Designing a minibinder against an AraC effector-binding domain

The target is a bacterial AraC effector-binding domain-containing protein, and the binder is a helical chain of 72 residues.

Target sequence: MEFKVEKLPRYRFAYVRQVGPYGPGNIQAMERMKRWGAERNLLNHSAILLGIPWDNPETTPPQNCRYDACLVISQDETLDDDTVHIGEISGGDYLVCTIKHTAQAMQQAWAELMPTLQAKGYQIDDRPILERYTGEMLLKEFCEICVPITSLN

Starting binder: MKEEKIEELFAEVGELIKEKFKEAEKNGPNFALFQLAFRFFETKEHYKNNPNTDKEKLIKILEISIESLKAM

Backbone model:
């Protein structure tokens, strides 16, 4: 499994928010965002979707956790649909891993990421851990896991 | 003792994570589980390297982690 340090740009996006336990509601939110994008012909092969769990599940009671299912849009895009909101996330340094979107691949990624972070001496930031997909990745059932890291001096 | 409670809670979270990964083999990928498992590893490593950390805060973190895992 290969990991890569990437400096992510600031993303501006349309989003649907789920508040409550991370899990099935997050999946429903992402399906709503995908439908919204598809209806508007925004899910082309270069489209970028983000899953953003804003709240750390170790420190935030499940009923208060916020998950945004996001479709990245251009800076000039205006929305006339009140079923979605516009937001942004700051960029920065991330350790990025591309995996097949399966339970087995996620478990394996977790098992390999832990030793890799320790061996390379990266410090993990308290920014959200992201799921990222391009339109092409969705077709091939791949995703990127983006783990925020701090810049080392 | 708080230290004994903390060790019991670490073990309980670890076992719940294992159970949830087994469930995911059947039910499909679970990114929420990945995120929590990752943060839990970080918390465990921090406590290992800083055993005099605020134990009341750590107990809360572990109790919330259990609640989060059970809600998944």
């Amino acid at each position: 499994m290969e990991f890569k340090v990437e400096k992510l740009p600031r993303y501006r996006f349309a989003y649907v928010r789920q508040v409550g336990p991370y899990g099935p509601g997050n999946i429903q939110a992402m399906e709503r965002m995908k439908r919204w994008g598809a209806e508007r012909n925004l899910l082309n092969h270069s489209a970028i979707l983000l899953g953003i769990p804003w709240d750390n599940p170790e420190t935030t009671p499940p009923q208060n956790c916020r998950y945004d299912a996001c479709l990245v849009i251009s800076q000039d895009e205006t929305l006339d649909d009140d079923t979605v909101h516009i937001g942004e996330i700051s960029g920065g340094d991330y350790l990025v891993c591309t995996i097949k979107h399966t339970a087995q691949a996620m478990q394996q990624a977790w098992a390999e990421l832990m030793p890799t972070l320790q061996a390379k001496g990266y410090q993990i930031d308290d920014r959200p851990i992201l799921e990222r997909y391009t339109g092409e990745m969705l077709l091939k059932e791949f995703c990127e896991i983006c783990v925020p890291i701090t810049s080392l001096n | 003792m708080k230290e004994e409670k903390i060790e019991e809670l670490f073990a309980e979270v670890g076992e719940l994570i294992k159970e949830k990964f087994k469930e995911a083999e059947k039910n499909g990928p679970n990114f929420a589980l990945f995120q929590l498992a990752f943060r839990f590893f970080e918390t465990k490593e921090h406590y290992k390297n800083n055993p005099n950390t605020d134990k009341e805060k750590l107990i809360k973190i572990l109790e919330i982690s259990i609640e989060s895992l059970k809600a998944m």

The target's site includes a helix bearing Met106, Trp110 and Leu113, neighboring strands, and a loop running through Pro57, Glu58 and Pro62. The binder's second helix lies across this site, and its third follows the loop. All structures and binding effects described here come from computation rather than measurement. Edits always refer to binder residues, and each variant is built on and compared with the working design, the best one so far.

1. With p.Arg39His + p.Ser68Thr, predicted affinity falls sharply. In helix 2, Arg39 reaches target Ile129 and hydrogen-bonds to the backbone of Asp125 and Arg127, whereas the shorter histidine keeps only its contacts with Asn56 and Glu58. In helix 3, threonine loses serine's hydrogen bond to the target's Pro57 backbone. Either loss could contribute, and the starting design stays.

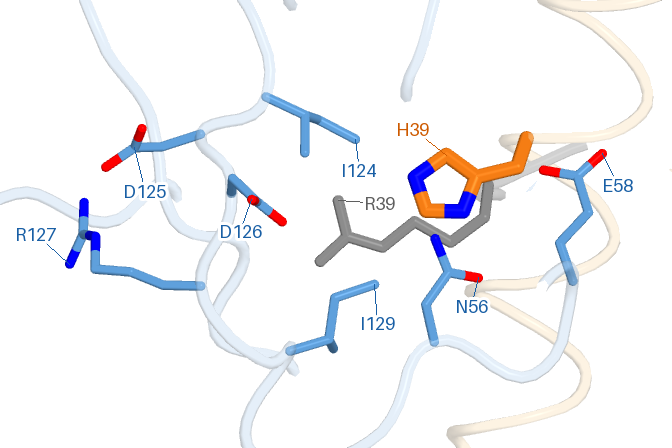
Binder edit p.Arg39His near target Glu58, Asp125, Arg127 and Ile129, with the old side chain gray, the new one orange and target residues blue. Here and below, any dashes link polar atoms that lie close in one sampled model; the text counts only contacts that most of the models share.

2. The p.Phe34Asn variant is predicted to bind far more weakly. Phe34, in helix 2, rests against target Ala109, Trp110, Leu113 and Ile145. The variant cannot be placed reliably on the target, but a small polar amide is probably a poor match for this hydrophobic patch.

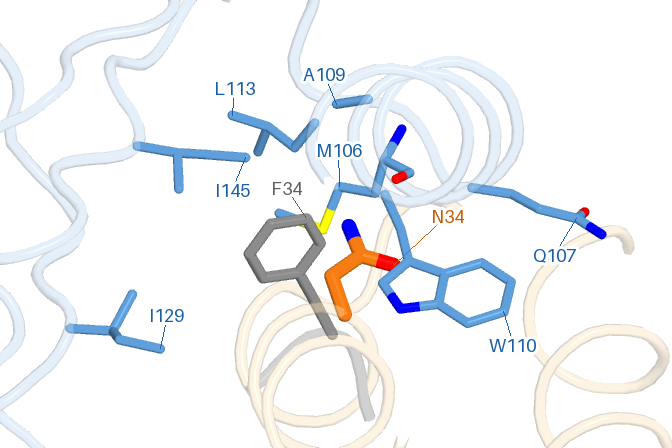
Edit p.Phe34Asn, laid onto the earlier design's pose, near target Trp110, Leu113 and Ile145.

3. With p.Gln35Leu, predicted affinity increases. Leucine keeps this helix 2 position's contacts with target Pro53 and Pro57 and adds Tyr22 and Ile129. These largely nonpolar neighbors probably suit a hydrocarbon better than an amide, enough to outweigh changes elsewhere, including the loss of binder Arg39's hydrogen bond to Arg127. This becomes the working design.

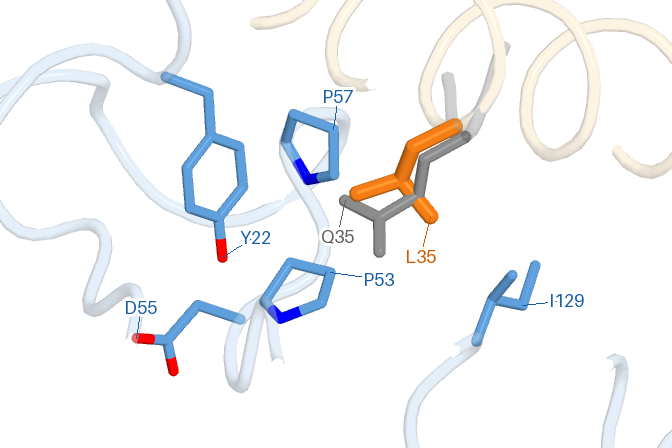
Edit p.Gln35Leu among target Tyr22, Pro53, Pro57 and Ile129.

4. The pair p.Ile6Val + p.Glu42Met leaves predicted affinity about the same. Position 6, in helix 1, makes no lasting target contact with either residue. In helix 2, methionine meets target Ile124 just as glutamate does, so the more hydrophobic side chain finds no new partner. Neither edit is kept.

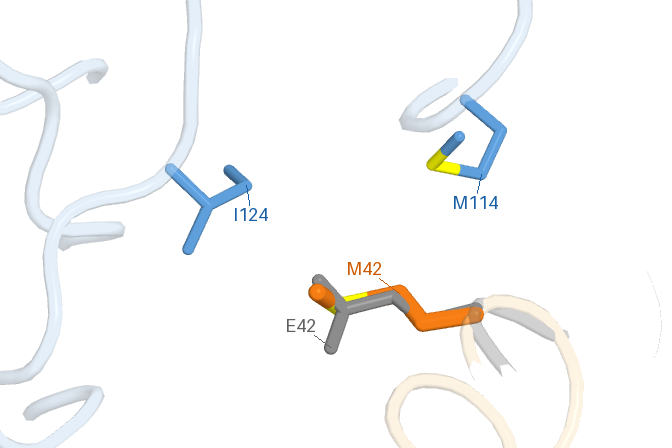
Edit p.Glu42Met near target Met114 and Ile124.

5. After p.Asn30Leu, predicted affinity is essentially unchanged. This loop asparagine only brushes target Met106, while leucine lies against His101, Thr102, Ala103 and Met106. However, binder Pro29 gives up three of those same partners, which suggests that one residue simply substitutes for another. Asn30 stays.

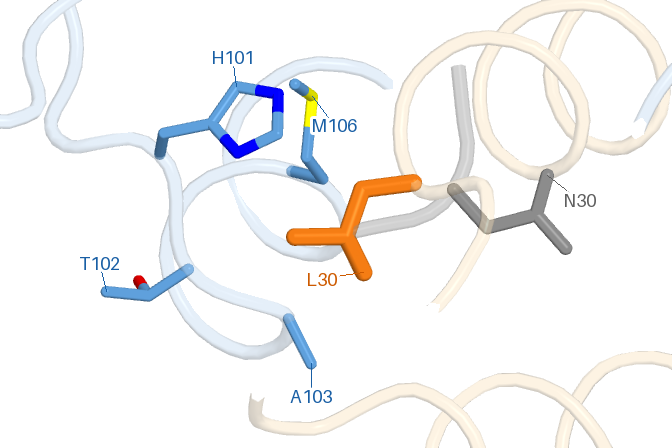
Edit p.Asn30Leu beside target His101, Thr102, Ala103 and Met106.

6. The p.Glu25Tyr variant comes out behind in the prediction. Glu25, in helix 1, grazes target Ala103, and the larger tyrosine settles against Ala103 and Met106. Meanwhile, binder Phe31 trades target Pro53 and Ile129 for Ile99 and Cys143. The added ring may shift the binder into a less favorable seat.

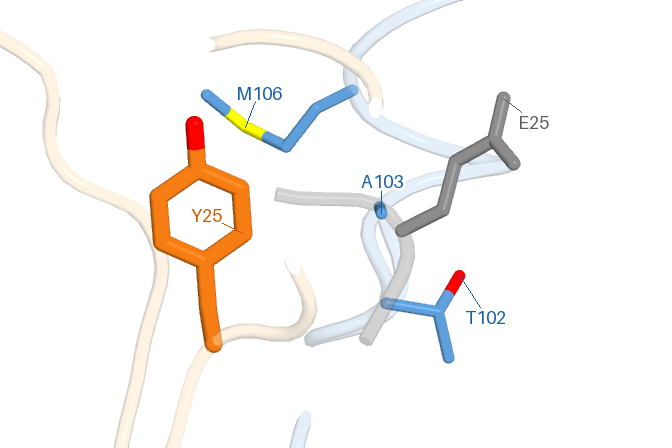
Edit p.Glu25Tyr near target Ala103 and Met106, with the old binder laid onto the new pose.

7. With p.Glu45Phe + p.Met72Leu, predicted affinity decreases. Phenylalanine gives helix 2 a new contact with target Gln118, while the terminal residue, methionine or leucine, only skims the region around Tyr22 and Pro24. Binder Ser68 and Ala71 lose contacts with target Pro57 and Pro62, respectively. A looser fit along that loop may be the cost, though it cannot be assigned to either edit.

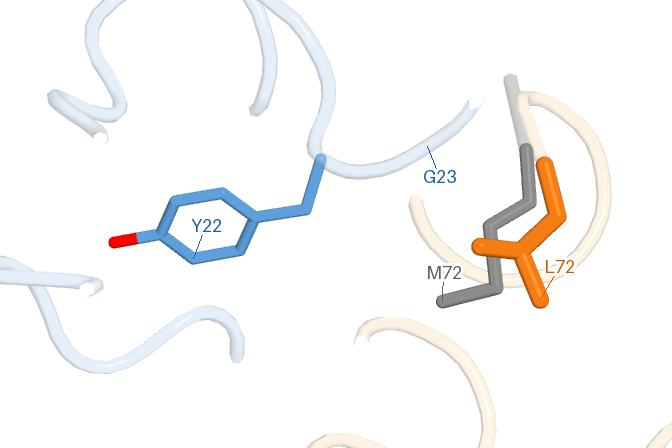
Edit p.Met72Leu near target Tyr22 and Gly23.

8. The combination p.Gly28Leu + p.Ser65Trp is expected to be a much weaker binder. Loop residue Gly28 sits at the edge of target Ala103, and Ser65, in helix 3, lightly touches Pro57 and Glu58. No dependable placement emerges for the variant. Leucine might restrict a turn that needs glycine's flexibility, or tryptophan might crowd the target loop.

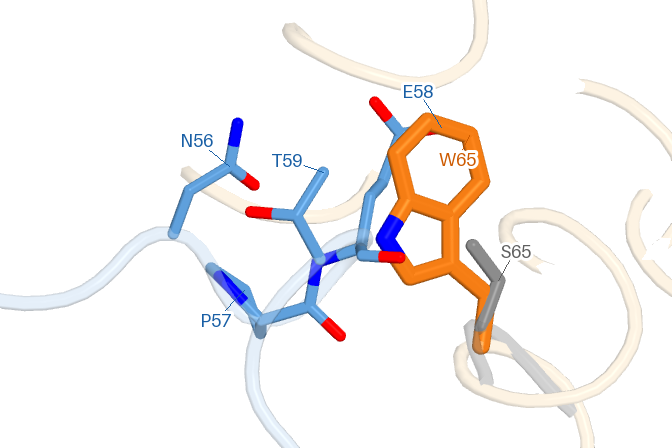
Edit p.Ser65Trp, laid onto the earlier design's pose, near target Pro57 and Glu58.

9. For p.Phe21Val + p.Glu67Gln, predicted affinity holds roughly level. Valine in helix 1 still meets target Gln107 and Trp110, and glutamine in helix 3 still meets Pro62. Neither the ring at 21 nor the charge at 67 appears essential, but the working design is unchanged.

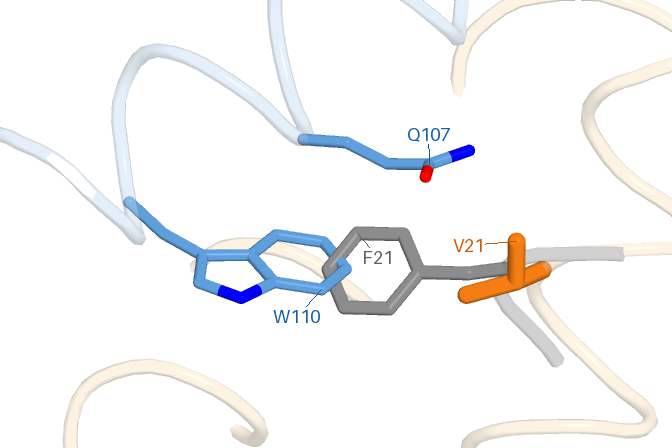
Edit p.Phe21Val beside target Gln107 and Trp110.

10. The p.Phe34Met + p.Ile61Thr variant is predicted to bind more weakly. Methionine retains target Met106 and Trp110 and adds Gln107, but loses Ala109, Leu113 and Ile145. In helix 3, threonine keeps Glu58 but loses isoleucine's contact with Thr59. Giving up either the rigid ring or the larger aliphatic side chain could be responsible.

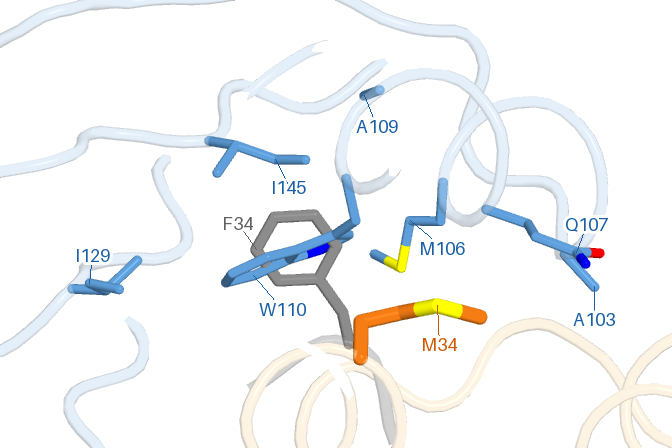
Edit p.Phe34Met near target Met106, Gln107, Trp110 and Ile145.

11. With p.Phe21Tyr + p.Phe34Tyr, predicted affinity shows little change. Tyr21 keeps target Gln107 but loses Trp110. Tyr34 has the same partners as Met34 in the previous variant, so losing Ala109, Leu113 and Ile145 does not by itself explain that decline. An aromatic ring at 34 may matter more than its exact contacts, although the accompanying edits differ. Both phenylalanines stay.

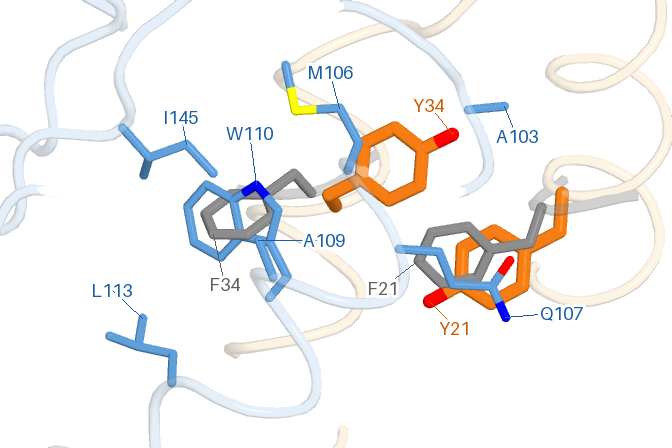
Edits p.Phe21Tyr + p.Phe34Tyr near target Met106, Gln107 and Trp110.

12. The edit p.Ser65Thr makes no appreciable difference to predicted affinity. Like serine, threonine only grazes target Pro57 and Glu58. Its extra methyl group seems to fit without adding anything, and it is not adopted.

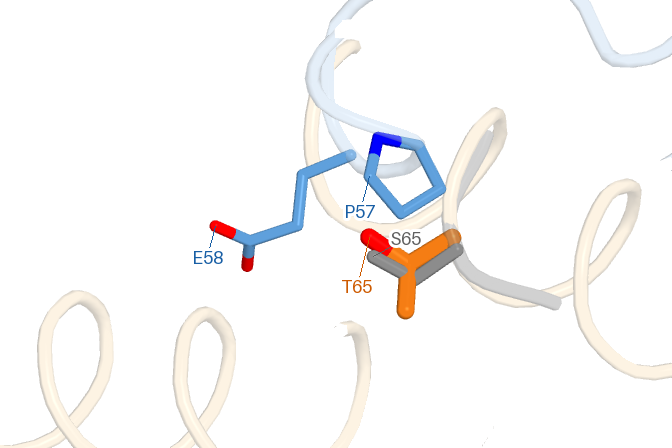
Edit p.Ser65Thr near target Pro57 and Glu58.

13. With p.Asn30Glu, predicted affinity falls. Glutamate reaches target His101, Thr102, Ala103 and Met106, as leucine did without penalty. The difference may be the cost of shielding a carboxylate from water with no salt bridge in return. Binder Phe34 also loses target Leu113, and binder Ser68 lies less snugly against Pro57.

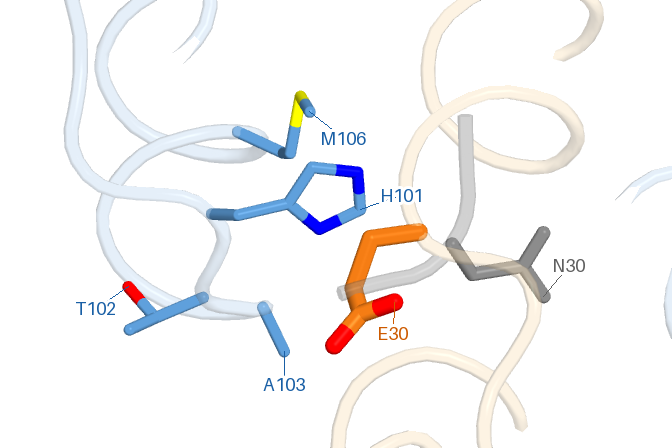
Edit p.Asn30Glu beside target His101, Thr102, Ala103 and Met106.

14. The p.Phe21Leu + p.Phe31Tyr variant comes out far behind in the prediction. Leu21 loses target Trp110 and hardly reaches Gln107. In helix 2, Tyr31 keeps Pro53 and Glu131 and hydrogen-bonds to the Ile129 backbone, but loses phenylalanine's nonpolar contacts with Met106, Ile129 and Leu130. Since variants with valine or tyrosine at 21 held level, the added hydroxyl at 31 is the likelier cause, though it is not tested alone.

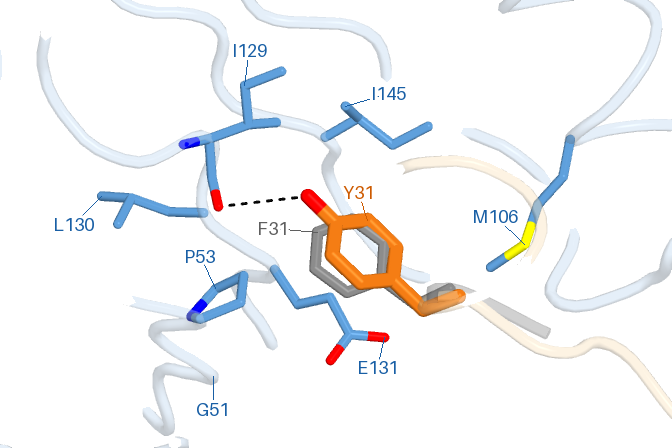
Edit p.Phe31Tyr among target Pro53, Met106, Ile129, Leu130 and Glu131.

15. With p.Ile61Lys + p.Ser68Asn, predicted affinity rises. Lysine preserves isoleucine's contacts with target Glu58 and Thr59 and adds a salt bridge to Glu58. Asparagine keeps serine's hydrogen bond to the Pro57 backbone, adds one to the Thr60 backbone, and lies against Pro62. Both plausibly suit this loop's acidic side chain and accessible backbone, but their contributions cannot be separated. The pair joins Leu35 in the working design.

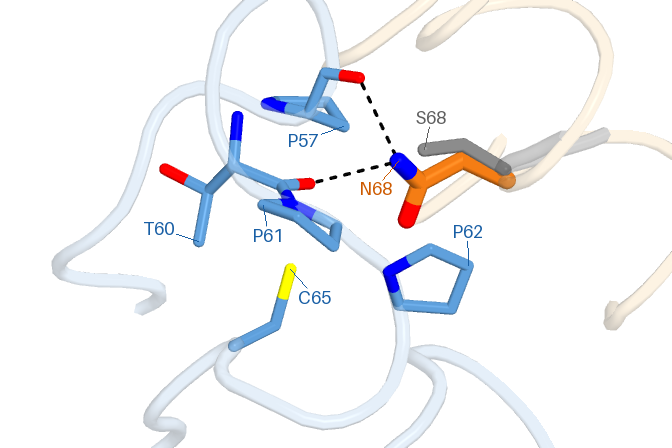
Edit p.Ser68Asn near target Pro57, Thr60 and Pro62.

16. After p.Ser65Thr + p.Met72Leu, predicted affinity stays much the same. Thr65 remains at the fringe of target Pro57 and Glu58, and Leu72 at the fringe of Tyr22 and Pro24. Neither is kept. This tolerance hints that p.Glu45Phe caused the decline in variant 7, although the working design has since changed.

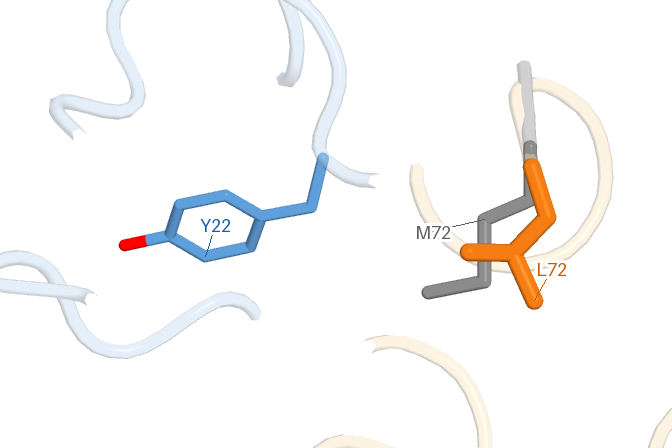
Edit p.Met72Leu near target Tyr22.

The best design overall is variant 15, carrying p.Gln35Leu + p.Ile61Lys + p.Ser68Asn. Its interface is modelled with confidence, and it is predicted to bind more tightly than the starting design.

Final binder: MKEEKIEELFAEVGELIKEKFKEAEKNGPNFALFLLAFRFFETKEHYKNNPNTDKEKLIKKLEISIENLKAM

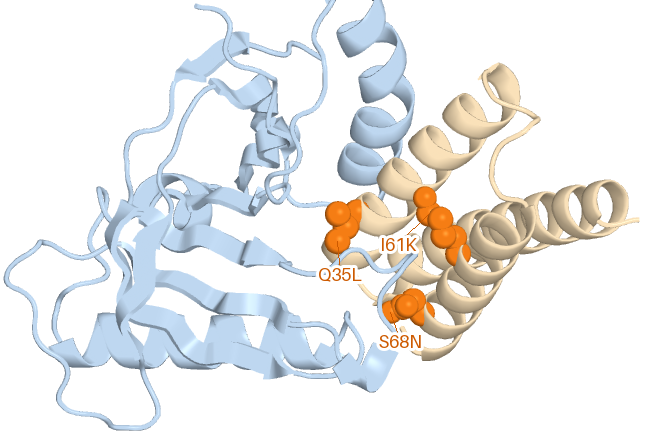
The final complex, with the target pale blue, the binder pale orange and side chains that differ from the start as orange spheres.

Against this target, the predictions favor a hydrophobic center on binder helix 2: phenylalanine at 31, an aromatic ring at 34 beside target Trp110, and leucine at 35 among target Tyr22, Pro53, Pro57 and Ile129. Binder Phe38, never varied, extends this surface toward target Met114, Leu117 and Ile124. Along the target's Pro57 to Pro62 loop, they favor polar partners, with binder Arg39 retained and Lys61 and Asn68 supplying a salt bridge and backbone hydrogen bonds.

The predictions disfavor asparagine at binder position 34, glutamate at 30 and tyrosine at 25. Evidence from paired edits also argues, less certainly, against tyrosine at 31, phenylalanine at 45, histidine at 39 with threonine at 68, methionine at 34 with threonine at 61, and bulky residues at 28 and 65 together. Extra contacts at the rim bring no predicted benefit on their own, whereas matching each side chain to the chemistry of its target neighbors appears to help.